Engineer: The target is the ferredoxin subunit of a nitrite reductase or ring-hydroxylating dioxygenase, possibly just one domain: METEPRIATLERVPAESTFLFRVRNGDDEVREAILVRAGEDVACWLNYCQHFTHIKLDKGSGAAMRNGELVCENHGAYFEADSGICTYGPCEGATLPELEVTVDDGDVYLTDDAYEFVDTGPIEDDGDLTSTSNVEF

The starting nanobody, numbered sequentially along its chain: QVQLQESGGGLVQAGGSLRLSCAASGIIFGNVVMAWYRQTPGKQRERIAIITAGGYTHYVDSVKGRFTISRDDAKNTMYLQMNSLIPEDTAVYYCNLRVYEDGERDEFWGRGTQVTVSS

Here is the predicted structure of the unmutated complex.
Amino acid sequence: METEPRIATLERVPAESTFLFRVRNGDDEVREAILVRAGEDVACWLNYCQHFTHIKLDKGSGAAMRNGELVCENHGAYFEADSGICTYGPCEGATLPELEVTVDDGDVYLTDDAYEFVDTGPIEDDGDLTSTSNVEF
Amino acid sequence: QVQLQESGGGLVQAGGSLRLSCAASGIIFGNVVMAWYRQTPGKQRERIAIITAGGYTHYVDSVKGRFTISRDDAKNTMYLQMNSLIPEDTAVYYCNLRVYEDGERDEFWGRGTQVTVSS
């Protein structure tokens, strides 16, 4: 097996919420990503609402979910966890950007060549006036 | 009480066509989203087609170009036209309805209808 970094054990991916981690893209920018259960499988999406892409789905304690759909609580957009498609709300028909992951022997690996695993958890806001707690209303 | 009733399943030869219907009662169509799922023994249900309240449709790759989802809100009915059927389409097909209200989402299922495609 290639030495791709393990993001988390499958056990750490909640049944009715998300697991938040950070990746680095090809432009050396750190972005947030989420793992979500999609039936017996796992899907991985960038952690940004497609109505306003600065709005995070998982704000640090898990994204809201309803019956297999992720909910952007700022504007009421619903995204299917397994396909990333906005089924209801202001960005109906838009798709969350997907990252390729592989589940192997109870572990979830980042297998998307466009991204490098950084660490678990959210981007920490160092010295900036803006935080997720101040923005989402 | 929302109830969903599928019809139109059955046995069909490969290359043939079927049209599934899903009639809903206990709800007025409007801000609802409807989907077709299918399930083979030993596997999880797979959402194969979806139609949103605004009319946006999406299909999984295995049925794209062969299956067409549609809805008739005046009749509270959703359809799945299934063309060019292959034995791999053999499954129980389920109607699914999603209702979105006040930040909540309810989901309803039909009892399923068997589709069997013989070679």

Analyst: All structures and binding outcomes here are predicted from modelled complexes, not measured.

Engineer: The first trial makes G103Y and R105F in the nanobody's CDR3. G103's backbone hydrogen-bonds to target R66 and Y78. R105 lies against both, hydrogen-bonds to target N67 and salt-bridges target E69. What happens?

Analyst: The pair ranks far lower, with no reliable pose. Added bulk or lost polar contacts could be responsible.

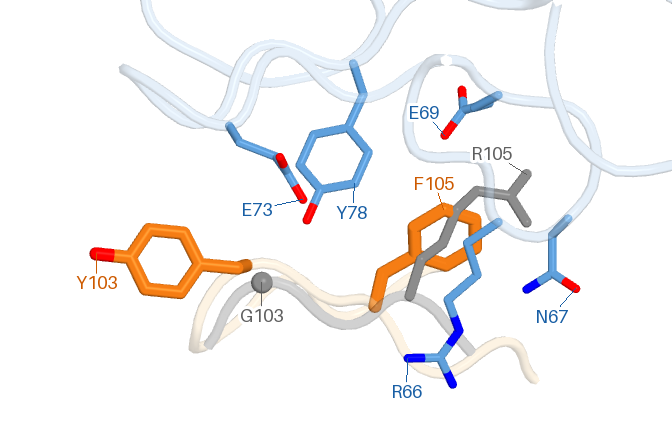
G103Y and R105F near target R66, N67, E69, E73 and Y78, with old side chains gray, new ones orange and target residues blue. The close-ups each come from a single predicted structure, whose polar contacts are dashed; the text follows the consensus of the predictions, so the two can differ.

Engineer: What about R105Y with I50F? I50, in CDR2, rests on target T87.

Analyst: This also falls far behind, without a convincing placement. Both pairs put a ring at 105, which may fit poorly, though neither isolates it.

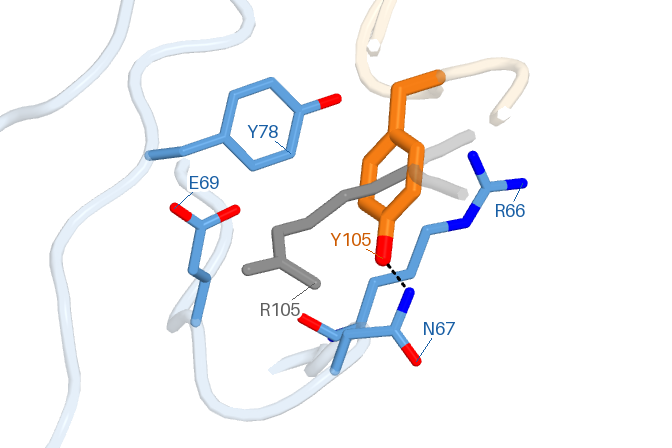
R105Y beside target R66, N67, E69 and Y78.

Engineer: And V33E with G54S? V33, in CDR1, grazes target T87, while G54's backbone, in CDR2, hydrogen-bonds to target E92.

Analyst: Binding is much less likely, by the model, and the pose is uncertain. An already acidic surface may repel the glutamate, but the serine could contribute.

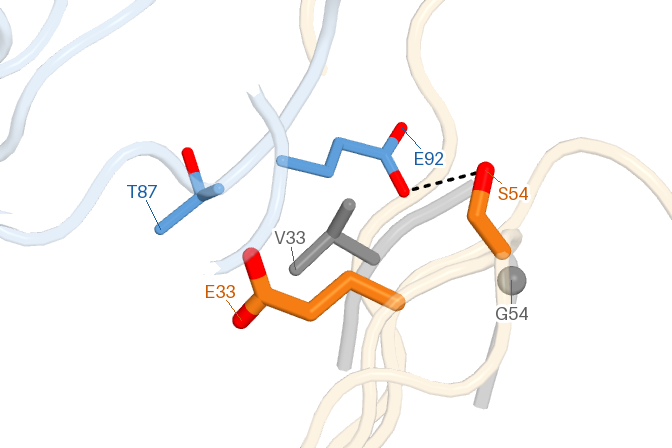
V33E and G54S with target T87 and E92.

Engineer: Next are G55K and Y56F in CDR2. G55 only brushes target E92, and Y56 lies on target G93.

Analyst: They are predicted to be tolerated, without gain, so the start remains the incumbent. K55 hardly reaches E92, and F56 covers target I85 and G93. The tyrosine hydroxyl seems dispensable here.

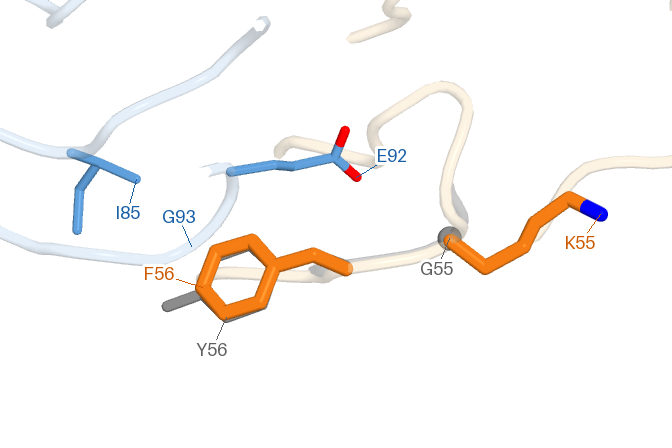
G55K and Y56F near target I85, E92 and G93.

Engineer: What does V33T do to that faint contact with target T87?

Analyst: It comes out ahead in the prediction and becomes the incumbent. T33 hydrogen-bonds to T87's backbone, and binder N31 now meets target Y88. Threonine probably helps by adding a hydroxyl while keeping valine's size.

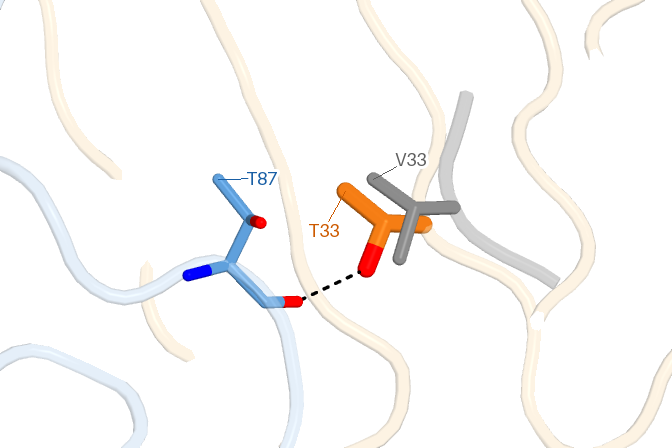
V33T beside target T87.

Engineer: Then T52Q, in CDR2? T52 touches target T87 and hydrogen-bonds to target E92.

Analyst: The modelled interaction gets weaker. Q52 keeps T87 and bonds to target C86's backbone, but both it and binder G54 lose their bonds to E92. Binder R105's contacts loosen too. A short hydroxyl side chain apparently suits this spot better.

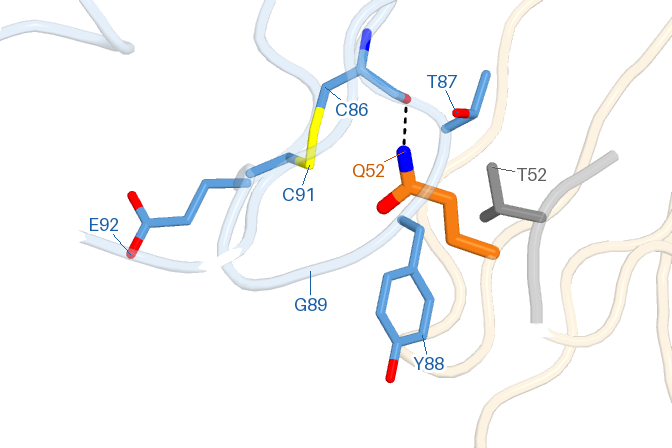
T52Q among target C86, T87, Y88, G89, C91 and E92.

Engineer: How about A53E with R105S? A53, in CDR2, skims target E92, and R105 spans target R66, N67, E69 and Y78.

Analyst: The pair ranks higher and is carried forward. S105 gives up the E69 salt bridge but hydrogen-bonds to N67 through backbone and side chain, and touches Y78. E53 stays marginal. Serine may fit more easily, though the credit can't be divided.

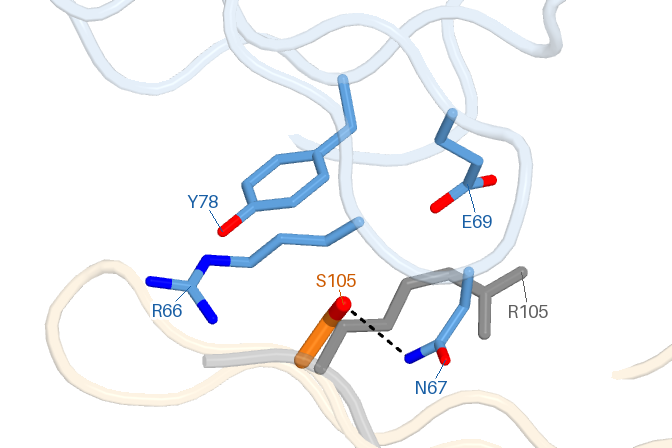
R105S with target R66, N67, E69 and Y78.

Engineer: And G103Y alone, where the backbone bonds to target R66 and Y78?

Analyst: It ranks about level, so the incumbent stays. Y103 keeps those bonds, touches target E73 and G76, and bonds to target N74's backbone. Why that brings no gain is unclear. It does point to R105F as the earlier problem, although the background has changed.

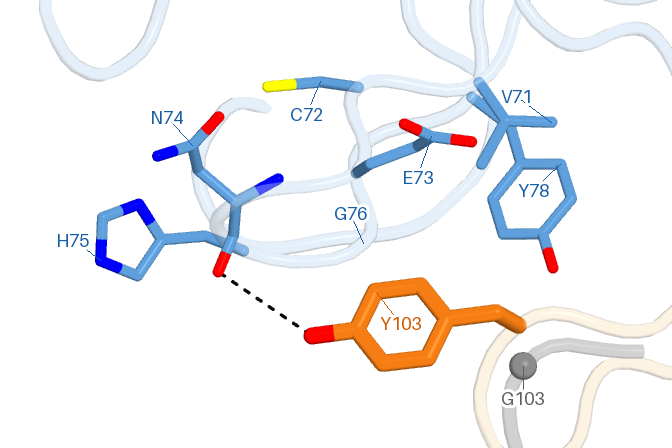
G103Y near target V71, C72, E73, N74, H75, G76 and Y78.

Engineer: What about T52V? The threonine still touches target T87 and bonds to target E92.

Analyst: It comes out behind in the prediction. Valine keeps the T87 contact, but the E92 bonds from binder positions 52 and 54 disappear, as with glutamine. Since the shape barely changes, the hydroxyl is probably what matters.

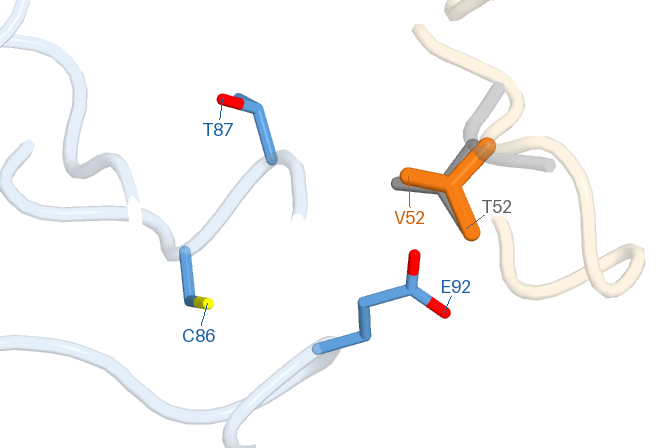
T52V beside target C86, T87 and E92.

Engineer: Next, N31F with S105T. N31, in CDR1, lies against target Y88, while S105 bonds to target N67 and touches target Y78.

Analyst: The modelled interaction gets much weaker. F31 contacts target Y88 and E92, but T105 loses the N67 bonds and only skims its neighbors. Its extra methyl may crowd the site, though F31 could share the blame.

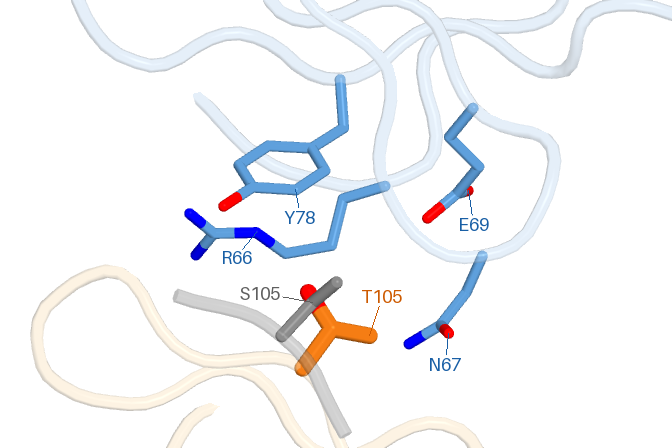
S105T near target R66, N67, E69 and Y78.

Engineer: And T33H, replacing the side chain that bonds to target T87's backbone?

Analyst: That is predicted to be severely damaging, and no dependable pose emerges. Histidine can hydrogen-bond, but its ring is probably too large here.

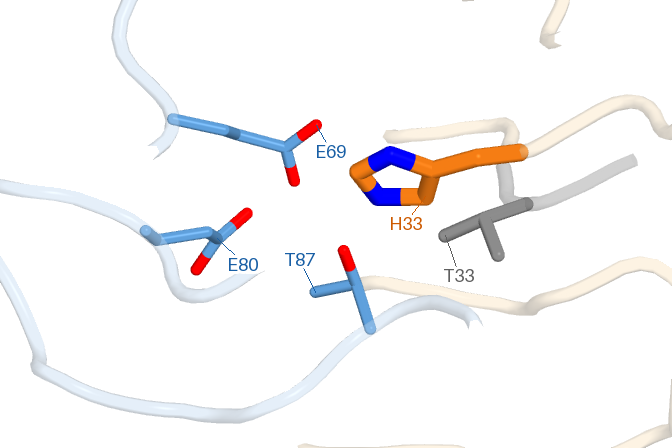
T33H with target E69, E80 and T87.

Engineer: What if T33I replaces that bonding residue, together with Y56F? Y56 now rests on target E92 and G93.

Analyst: The pair ranks far lower. I33 scarcely touches T87, and F56 trades E92 for target I85. Y56F was tolerated alongside G55K, so the likelier cause is position 33, now larger and missing its hydroxyl.

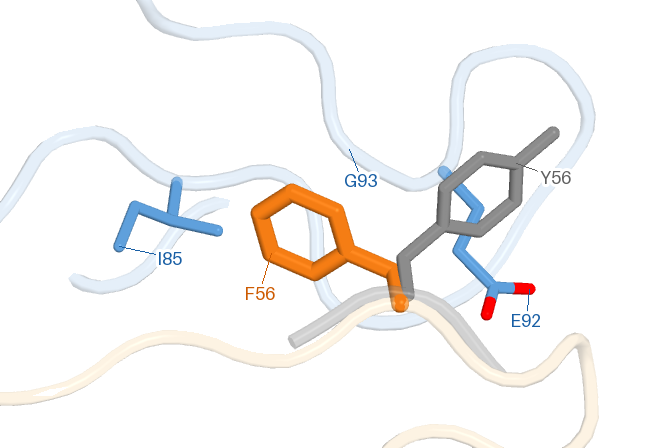
Y56F near target I85, E92 and G93.

Engineer: How do G54R and E107I fare? G54's backbone bonds to target E92, and E107, in CDR3, contacts target N67.

Analyst: Together they are predicted to be advantageous, giving a new incumbent. R54 keeps the backbone bond and also lies against E92, while I107 still meets N67. Adding positive charge and removing negative charge may both suit this acidic target, but neither is isolated.

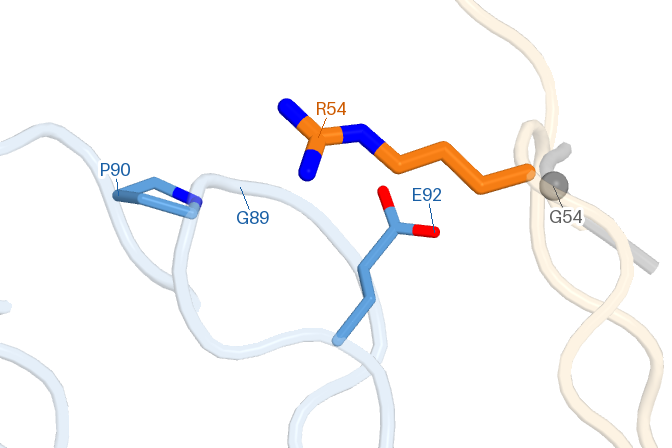
G54R beside target G89, P90 and E92.

Engineer: Then R98F, in CDR3? R98 forms salt bridges with target E69 and E80.

Analyst: The model finds binding far less likely and cannot place the nanobody confidently. Phenylalanine presumably leaves those acids without a charged partner.

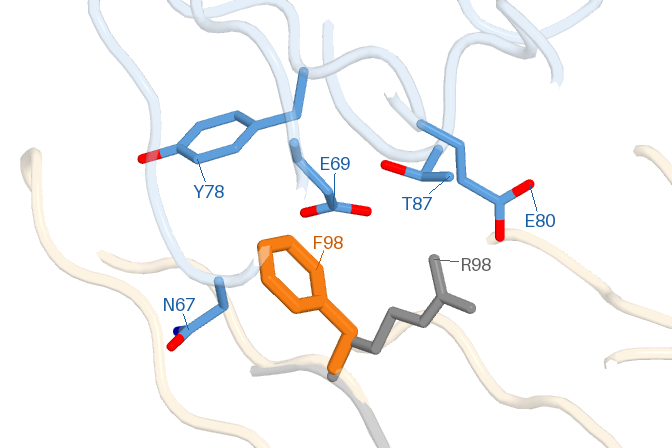
R98F laid onto the earlier design's pose, with target N67, E69, Y78, E80 and T87.

Engineer: And N31V with Y100I? N31 now hydrogen-bonds to target Y88. Y100, in CDR3, bonds to target E69 and T87 and sits against target Y78 and Y88.

Analyst: They come out far behind in the prediction. Both keep some packing but lose their hydrogen bonds. Binder T33 loses its T87 bond and binder R98 its E69 bridge, which a new bridge from binder R54 to target E92 doesn't offset. Y100's hydroxyl may organize this polar network, though N31V could matter too.

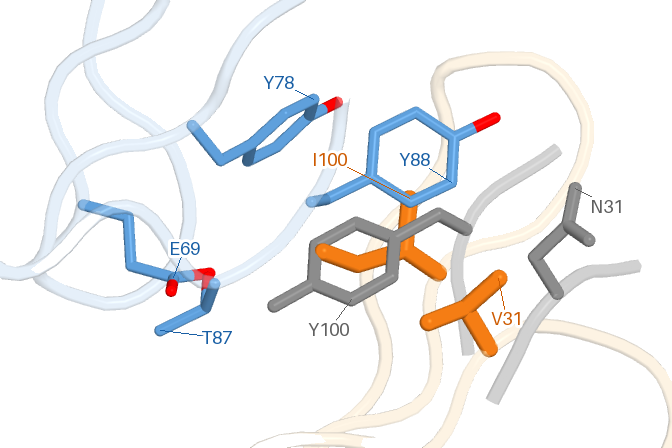
Y100I and N31V with target E69, Y78, T87 and Y88.

Engineer: What about R98Y, for the arginine bridging target E69 and E80?

Analyst: It ranks far lower, with no trustworthy pose. A hydroxyl evidently doesn't rescue the ring, suggesting that this site needs arginine's charge or flexible reach.

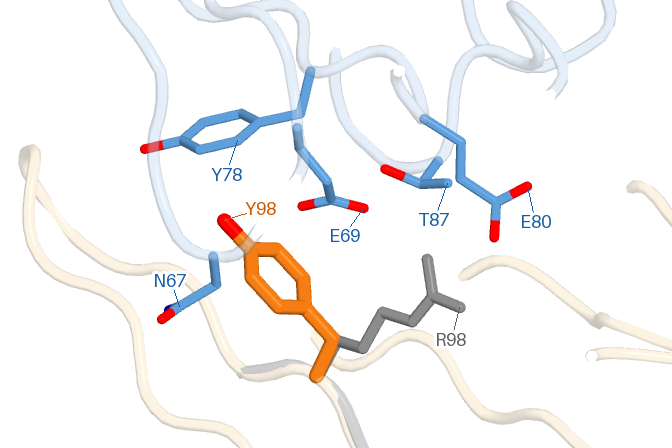
R98Y laid onto the earlier design's pose, with target N67, E69, Y78, E80 and T87.

Engineer: Which design is best overall?

Analyst: The incumbent carrying V33T, A53E, G54R, R105S and E107I ranks far above the start, with a confidently predicted interface: QVQLQESGGGLVQAGGSLRLSCAASGIIFGNVTMAWYRQTPGKQRERIAIITERGYTHYVDSVKGRFTISRDDAKNTMYLQMNSLIPEDTAVYYCNLRVYEDGESDIFWGRGTQVTVSS

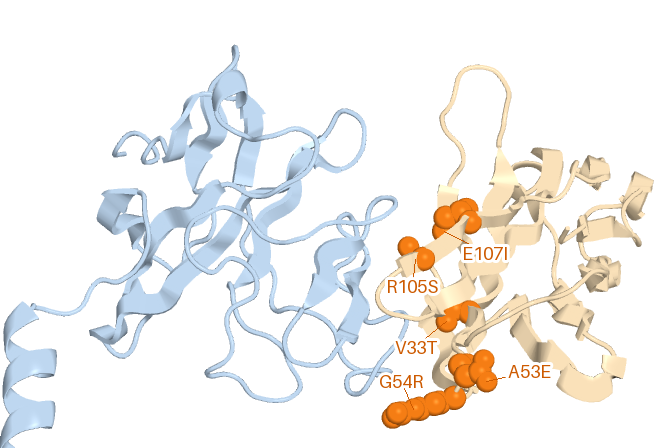
The whole final complex, with the target pale blue, the binder pale orange and side chains that differ from the start as orange spheres.

Engineer: So what does this target want from a binder?

Analyst: The predictions favor positive charge and well-placed hydrogen bonds. Keep binder R98 against target E69 and E80, with framework R47, never varied, also bridging E80. Keep threonine at binder 33 for T87's backbone and at 52 for E92.

With less certainty, since they changed in pairs, the predictions favor binder Y100 among target E69, Y78, T87 and Y88, N31 at Y88, a small serine at 105 for N67, R54 beside E92 and an uncharged residue at 107. Binder positions 55, 56 and 103 look more forgiving.

Avoid rings at 98 and probably 105, larger side chains at 33, and losing the hydroxyl at 33 or 52.